The target is a Roadblock/LAMTOR2 domain-containing protein from the archaeal order Methanomicrobiales.

Target sequence: MVQVSESVVVMHDTGDDAVARAVPELDDVLKIKGVGTAFLIRNDGSVVTMAGDPEPDIGGLSASSLRLVFESGMIANRIRDGPLSQIFLEFENRVLMIQEVDQDGVIAVIARPDANIGRISYHMKKQGQRPVPAG

The site centers on a helix running through the target's Arg67, Phe70, Met74, Asn77 and Arg78. Around it lie loops carrying Asn43 and Arg80, and a stretch of strand and turn from Glu100 to Val106.

The starting design is an 86-residue minibinder that meets this site with its second and third helices: GIAEARRLLREMRTFLNEDQQKVADNIEELIDQFAEASAKPPSPETRARKREIAKLVRRHARFLAGQQPGAAELARRIVAEIEALL

The predicted pose of the binder on its target:
Amino acid sequence: MVQVSESVVVMHDTGDDAVARAVPELDDVLKIKGVGTAFLIRNDGSVVTMAGDPEPDIGGLSASSLRLVFESGMIANRIRDGPLSQIFLEFENRVLMIQEVDQDGVIAVIARPDANIGRISYHMKKQGQRPVPAG
Amino acid sequence: GIAEARRLLREMRTFLNEDQQKVADNIEELIDQFAEASAKPPSPETRARKREIAKLVRRHARFLAGQQPGAAELARRIVAEIEALL
């Protein structure tokens, strides 16, 4: 629940704890070559934190990313090939990768098109499967 | 149950702007699919299906609750109605 210096304090009785626990993971993904920005988004549309290069319209990007997760989840639900894993959007100058952190939020990563997408994808999947720390 | 969830959704829509209505459309579809699954004989597959649908309902409803505070209580009640039927 923490932007670098502007940590979001967990004020919610559930969900927010899971997203807040994912904040240290942003620093790790930013170490991957080509990754410029990483941010955590609650299901309510709020940005928990952002690390790396600033995004001018983080609020709009976050809302759109969640809407995309909603629609992609509907596709997964309709085709019944298992739950959504990751969303990967390739643009001319950037790649946007989105993965559910827990049932209560998503992590989004913005990288250069020449970044090692496989390494980023693997790292994000590993983070999504990490056990919740005991305490 | 299902009928109450649908009623609550109709009421919730009166608070929503145009973009938020698209999220409510997804909830409506999910409730319909939940109802279809509930009409089938109970089985591990049917229960898993209902759980996955309920997770999606919850995610969409939490978004609306955060984006439209006037709808927050209705969104929570929709989730509660669906989850009670798991």

The structures here are computer models, so read every effect on binding as a prediction drawn from them. Each mutant is made from, and compared with, the best design so far, called the template.

## Mutant 1: R49Q

In terms of predicted binding, R49Q is neither a gain nor a loss. Arg49, on the binder's third helix, hydrogen-bonds to target Asn77 but also puts a positive charge beside target Arg80. Glutamine sheds both the bonds and the like charge while still resting against Arg80, so the effects may cancel. The template is unchanged.

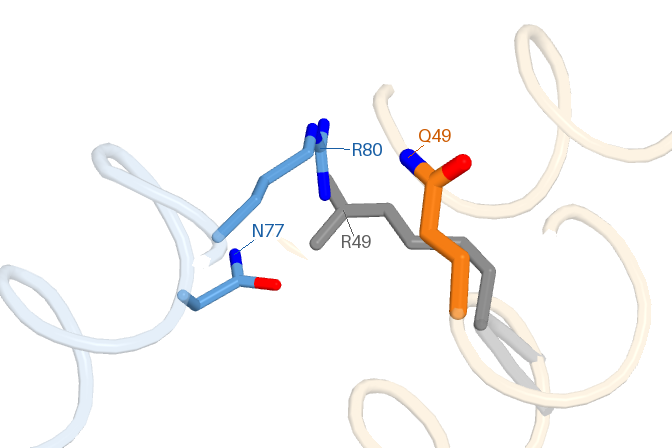
R49Q near target Asn77 and Arg80, with the old side chain in gray, the new one in orange and target residues in blue. Here and below, any dashes link polar atoms that lie close in one sampled model; the description keeps to bonds found in a majority of the models.

## Mutant 2: H60G

Here is the prediction for H60G: binding is sharply up. His60, on the third helix, lies against target Phe70, whereas glycine only grazes it. With the histidine gone, the binder's Val23 and Asn26 reach Phe70, and Asn26 gains a hydrogen bond to target Arg78, though a few contacts elsewhere lapse. The histidine was probably a spacer that kept the second helix from settling. H60G joins the template.

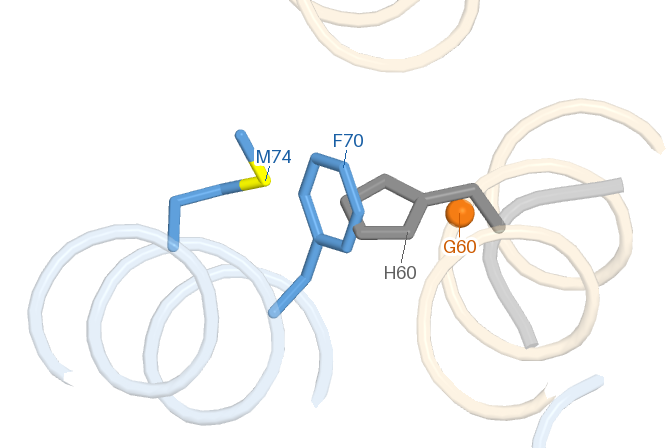
H60G beside target Phe70 and Met74.

## Mutant 3: L30Y, Q33G, G66H

Carrying L30Y, Q33G and G66H, the modeled complex appears far less stable than the template. In the template's second helix, Leu30 sits against target Phe70 and Met74, and Gln33 hydrogen-bonds to target Asn77. Gly66, on the third helix, skims target Asp44. The mutant yields no reliable bound structure. Crowding by tyrosine or histidine is plausible, as is a helix loosened by glycine, but the causes cannot be separated. The template stays.

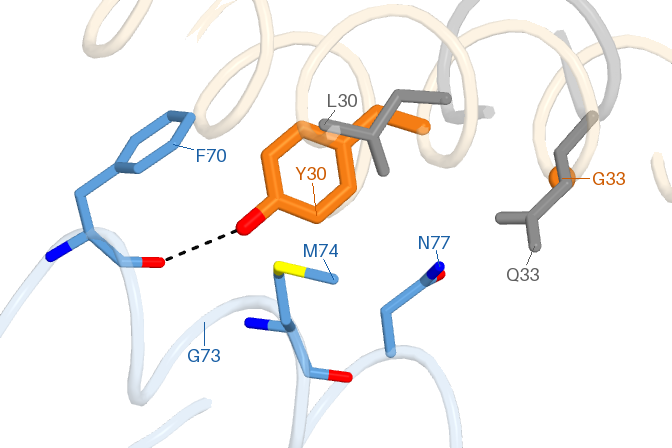
L30Y and Q33G facing target Phe70, Gly73, Met74 and Asn77.

## Mutant 4: R62Q

For predicted binding, R62Q is an improvement over the template. Arg62, on the third helix, leans on target Asn43 and forms a salt bridge with target Asp104. Glutamine gives up the bridge, keeps the packing and adds a hydrogen bond to Asn43. Pairing two amides seems to be worth more here than an exposed charge pair. R62Q is carried forward.

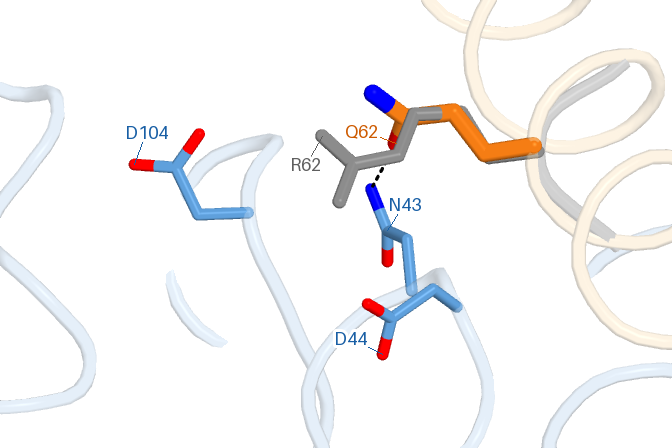
R62Q with target Asn43, Asp44 and Asp104.

## Mutant 5: L56R

The computed call for L56R is that binding is sharply down. Leu56, on the third helix, covers target Gly73 and Asn77. Arginine keeps those contacts and adds a hydrogen bond to the Gly73 backbone, so the contacts alone do not explain the drop. Perhaps the charged group is buried with too few partners to make up for the water it loses. The template keeps its leucine.

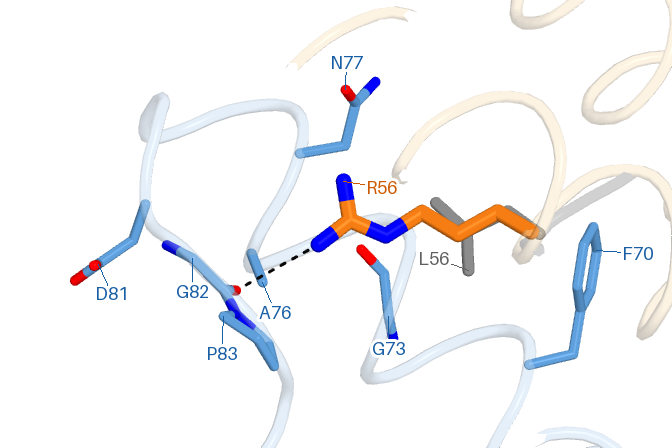
L56R near target Gly73, Ala76, Asn77, Asp81 and Gly82.

## Mutant 6: G60F

With G60F, the predicted complex looks much less stable. Gly60 leaves open space over target Phe70, and a phenylalanine might seem a natural partner for that ring. Yet the model finds no dependable placement for this binder. As with histidine, a ring here probably obstructs the close approach that glycine allows. The template retains Gly60.

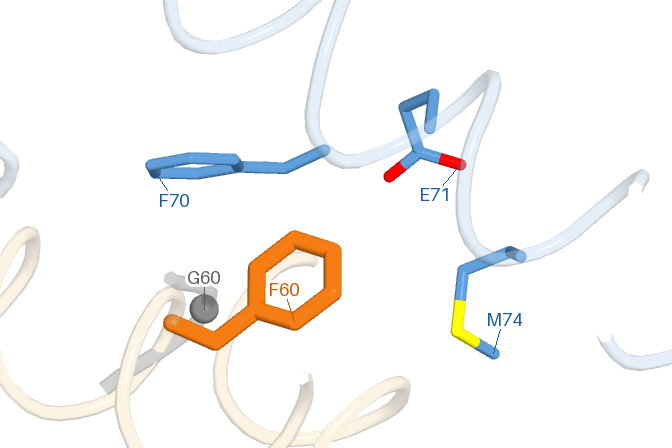
G60F beside target Phe70, Glu71 and Met74.

## Mutant 7: R47H, R51Q, G60F

In predicted binding, R47H, R51Q and G60F together are a long step backward. Binder positions 47 and 51, on the third helix, have no lasting target contact before or after. Phe60 now nestles against target Phe70 and Met74, but the binder's Val23 and Asn26 lose Phe70, and Asn26 loses target Arg78. These are the very contacts that H60G brought, which supports the spacer explanation. Nothing is carried forward.

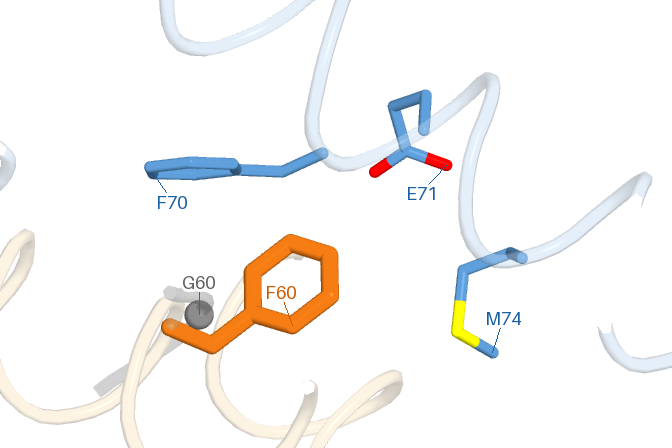
G60F in the triple mutant, with target Phe70, Glu71 and Met74.

## Mutant 8: N26Q, R49K, G66V

The prediction for N26Q, R49K and G66V is that binding falls steeply. On the second helix, Asn26 hydrogen-bonds to both Glu71 and Arg78 of the target, and the longer glutamine keeps only Glu71. Lys49 loses arginine's bond to target Asn77 and its packing on target Arg80, yet still brings a like charge. Val66 gains contact with target Asp44, while the binder's Leu30 slips off Phe70. The thinner polar network may be responsible, though no mutation is isolated. The template stands.

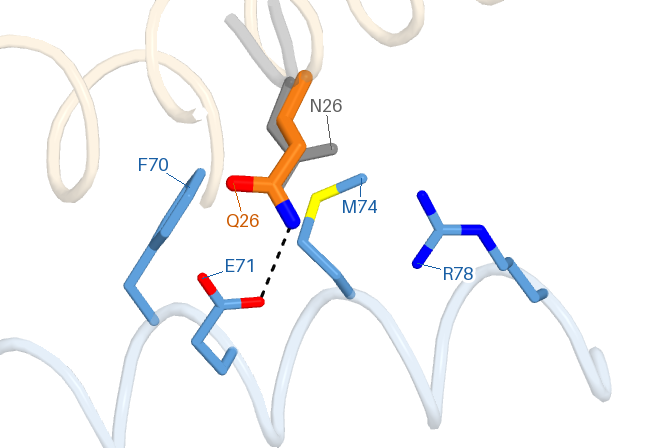
N26Q among target Phe70, Glu71, Met74 and Arg78.

## Mutant 9: Q33S, A37V, L56R

Carrying Q33S, A37V and L56R, the modeled complex appears more stable than the template. Ser33 preserves glutamine's hydrogen bond to target Asn77, and position 37, further along the second helix, stays clear of the target. Arg56 now hydrogen-bonds to the target backbone at Gly73, Asp81 and Gly82, as well as to Asn77. The binder's Glu29 and Leu30 also pick up packing contacts.

L56R alone was predicted to be very costly, so its surroundings matter. The smaller Ser33 may leave room for arginine to reach backbone carbonyls that satisfy its charged tip, though a role for Val37 cannot be excluded. All three mutations enter the template.

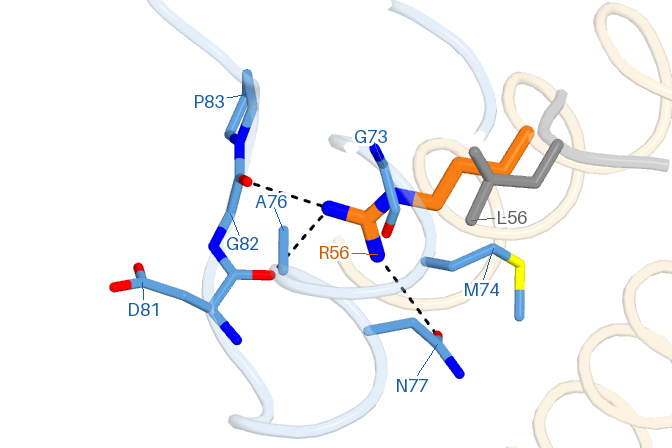
L56R in the triple mutant, with target Gly73, Ala76, Asn77, Asp81 and Gly82.

## Mutant 10: A80E

As far as predicted binding goes, A80E is neither a gain nor a loss. This position is on the binder's fourth helix, where neither alanine nor glutamate engages the target, so the new charge presumably has little to act on. The template is unchanged.

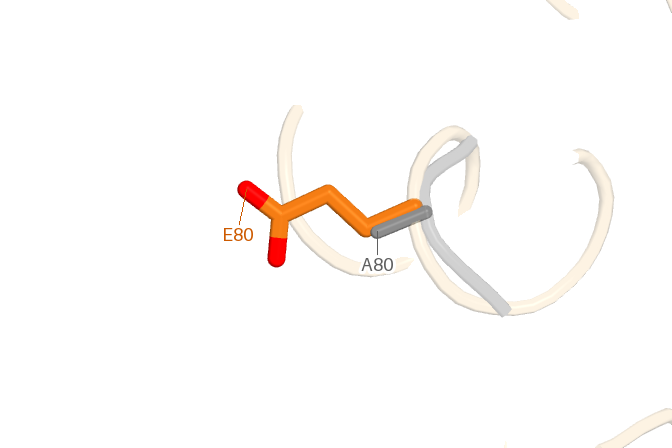
A80E, with no target residue close enough to be drawn.

## Mutant 11: D19E, L30Q, I53L

Here is the computed call for D19E, L30Q and I53L: binding is far down. In the template, Asp19 on the second helix forms a salt bridge with target Arg67, Leu30 lies across target Phe70, Met74 and Asn77, and Ile53 on the third helix brushes Asn77. No trustworthy bound structure emerges for the mutant. A polar glutamine on a largely hydrophobic patch is a reasonable suspect, but the other two mutations could contribute. None is kept.

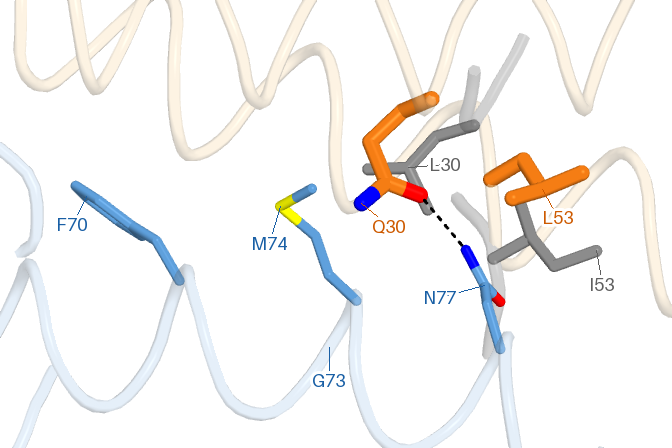
L30Q and I53L near target Phe70, Gly73, Met74 and Asn77.

## Mutant 12: E52Y

With E52Y, the modeled complex appears much less stable. Glu52, on the third helix, fits against the target loop at Gly82 and Pro83. Tyrosine holds only Pro83, and the binder's neighboring Arg49 loses its packing on target Arg80 and its bonds to the backbone of Asn77 and Asp81. The ring probably disturbs the fit along this loop. Glu52 stays.

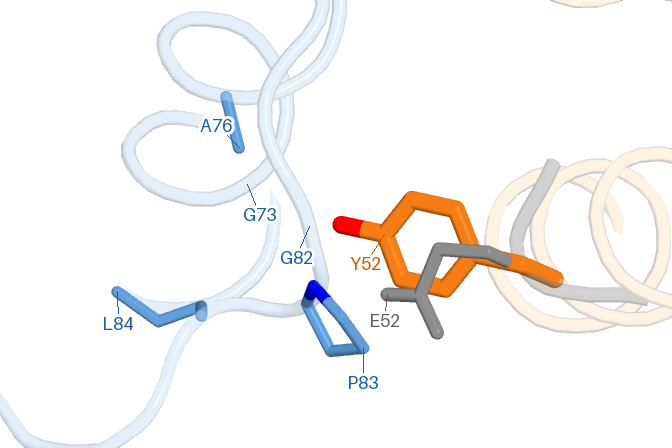
E52Y beside target Gly82, Pro83 and Leu84.

## Mutant 13: E29Y

In terms of predicted binding, E29Y is a step backward. Glu29, on the second helix, rests on target Met74 and Arg78 and forms a salt bridge with the latter. Tyrosine keeps the packing but has no charge to offer, and the binder's Asn26 also loses its bond to Arg78. The glutamate may hold that arginine in position. The template keeps it.

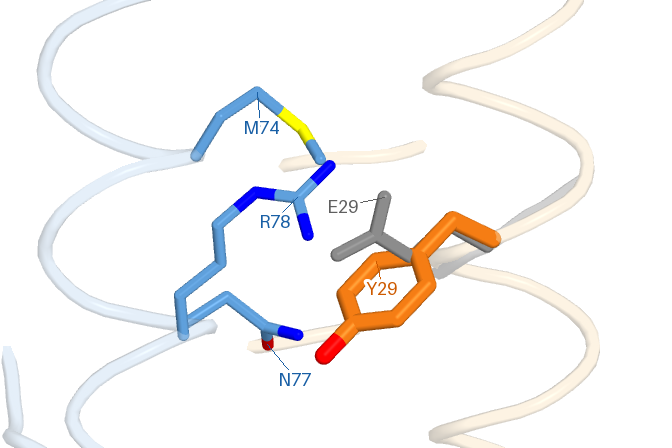
E29Y with target Met74, Asn77 and Arg78.

## Mutant 14: V23I

The prediction for V23I is that binding is flat. At this second-helix position, valine and isoleucine both lie against target Arg67 and Phe70. The binder's Phe63 gains a contact with target Ala63, to no clear effect. The extra carbon seems tolerated, and the template keeps valine.

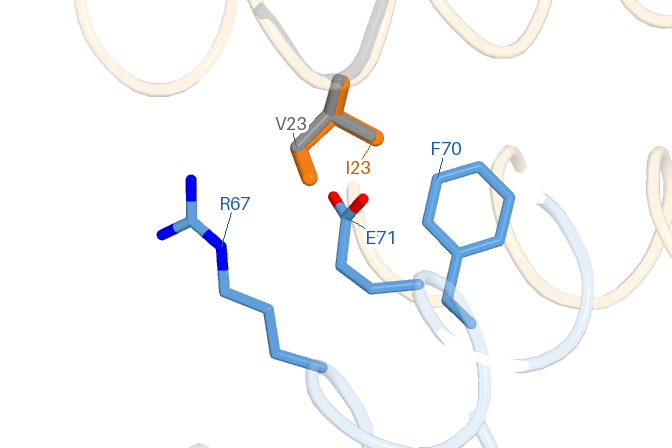
V23I next to target Arg67, Phe70 and Glu71.

## Mutant 15: K40Q

Carrying K40Q, the modeled complex appears as stable as the template. Lys40, in a binder loop, sat near target Arg80 in the starting design, but that like-charge encounter ended with H60G. Neither lysine nor glutamine now makes a persistent contact, so there is probably no repulsion left to relieve. Lys40 remains.

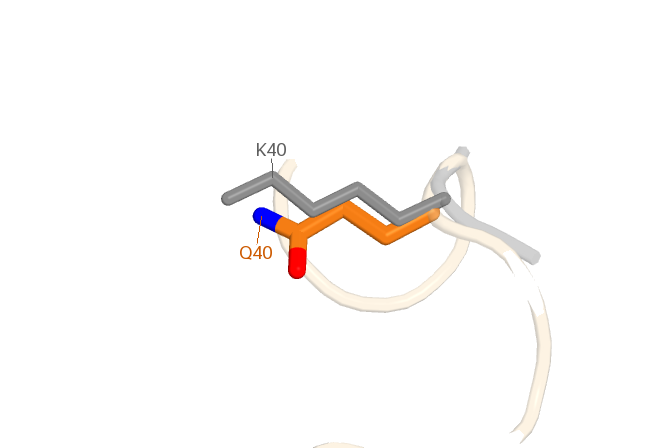
K40Q, with no target residue near enough to be shown.

## Mutant 16: R59W

For predicted binding, R59W is a large step backward. Arg59, on the third helix, forms a salt bridge with target Glu100 and hydrogen-bonds to target Asn43 and the backbone of Asp102 and Gly105. Tryptophan packs more widely, reaching target Leu66 and Val106, but makes none of those polar links. The binder's Arg56 picks up a bridge to Glu100, while its Arg49 loses contacts with the Arg80 loop. This pocket appears to need charge and hydrogen-bond donors more than bulk. Arg59 stays.

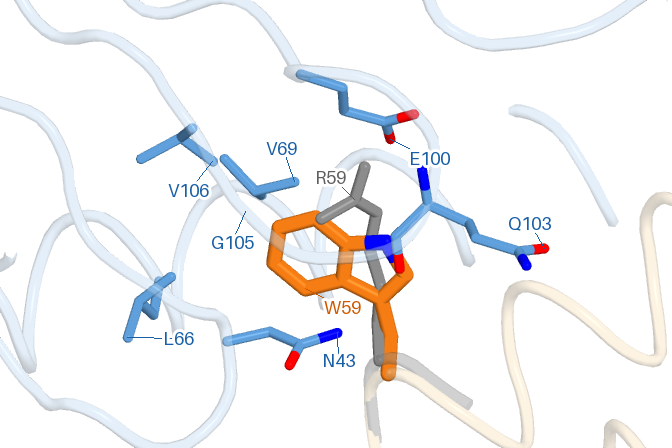
R59W among target Asn43, Leu66, Val69, Glu100, Gly105 and Val106.

## Mutant 17: I27L

The computed call for I27L is that binding holds level. Ile27, on the second helix, only grazes target Phe70, while leucine makes fuller contact. The added packing brings no clear benefit, perhaps because other binder residues already cover that ring. The template is unchanged.

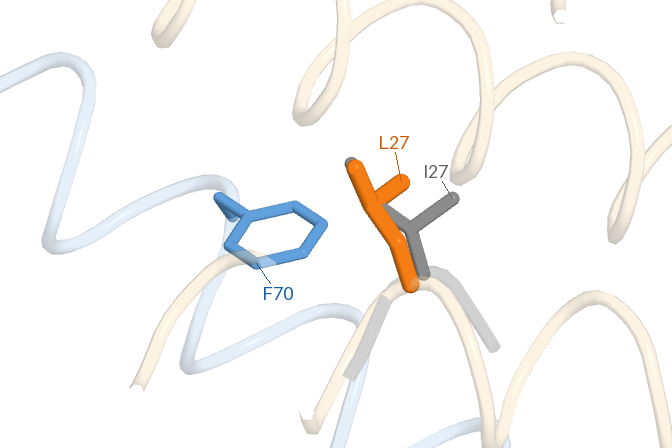
I27L beside target Phe70.

## What this target wants

The best design is mutant 9, which carries Q33S, A37V, L56R, H60G and R62Q. It has a confidently modeled interface and is predicted to bind far better than the starting design.

Final sequence: GIAEARRLLREMRTFLNEDQQKVADNIEELIDSFAEVSAKPPSPETRARKREIAKRVRRGAQFLAGQQPGAAELARRIVAEIEALL

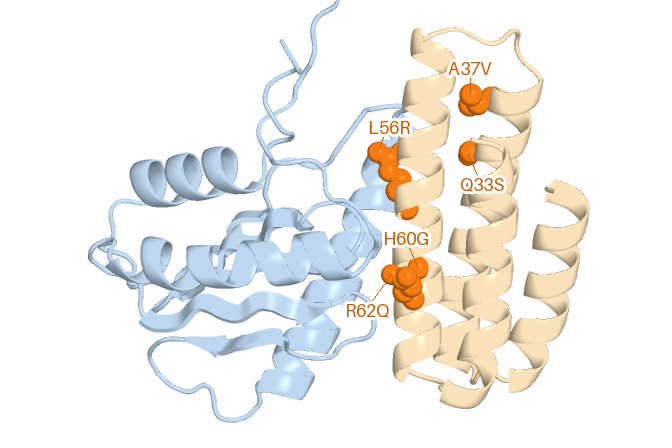
The final complex, with the target in pale blue, the binder in pale orange and side chains that differ from the start as orange spheres.

The predictions favor a binder that sits close over target Phe70 and Met74. That means glycine at binder position 60, with aliphatic side chains at 23 and 30 covering the patch. Similar aliphatic residues are interchangeable at 23 and 27.

Around that patch, the models favor matched polar partners. The binder's Asp19 pairs with target Arg67, Asn26 spans target Glu71 and Arg78, and Glu29 supplies a negative charge for Arg78. On the third helix, Arg59 engages target Glu100 and nearby backbone, and Gln62 bonds to target Asn43. The binder's Arg49 and Glu52 line the target loop from Arg80 to Pro83. Arg56 reaches that loop too, but is favored only in the company of Ser33 and Val37.

The predictions argue against rings at binder position 60, and against trading the charged residues at 29, 52 and 59 for aromatics, even when packing is kept or extended. Mutations away from the interface, as at 40 and 80, offer no predicted gain.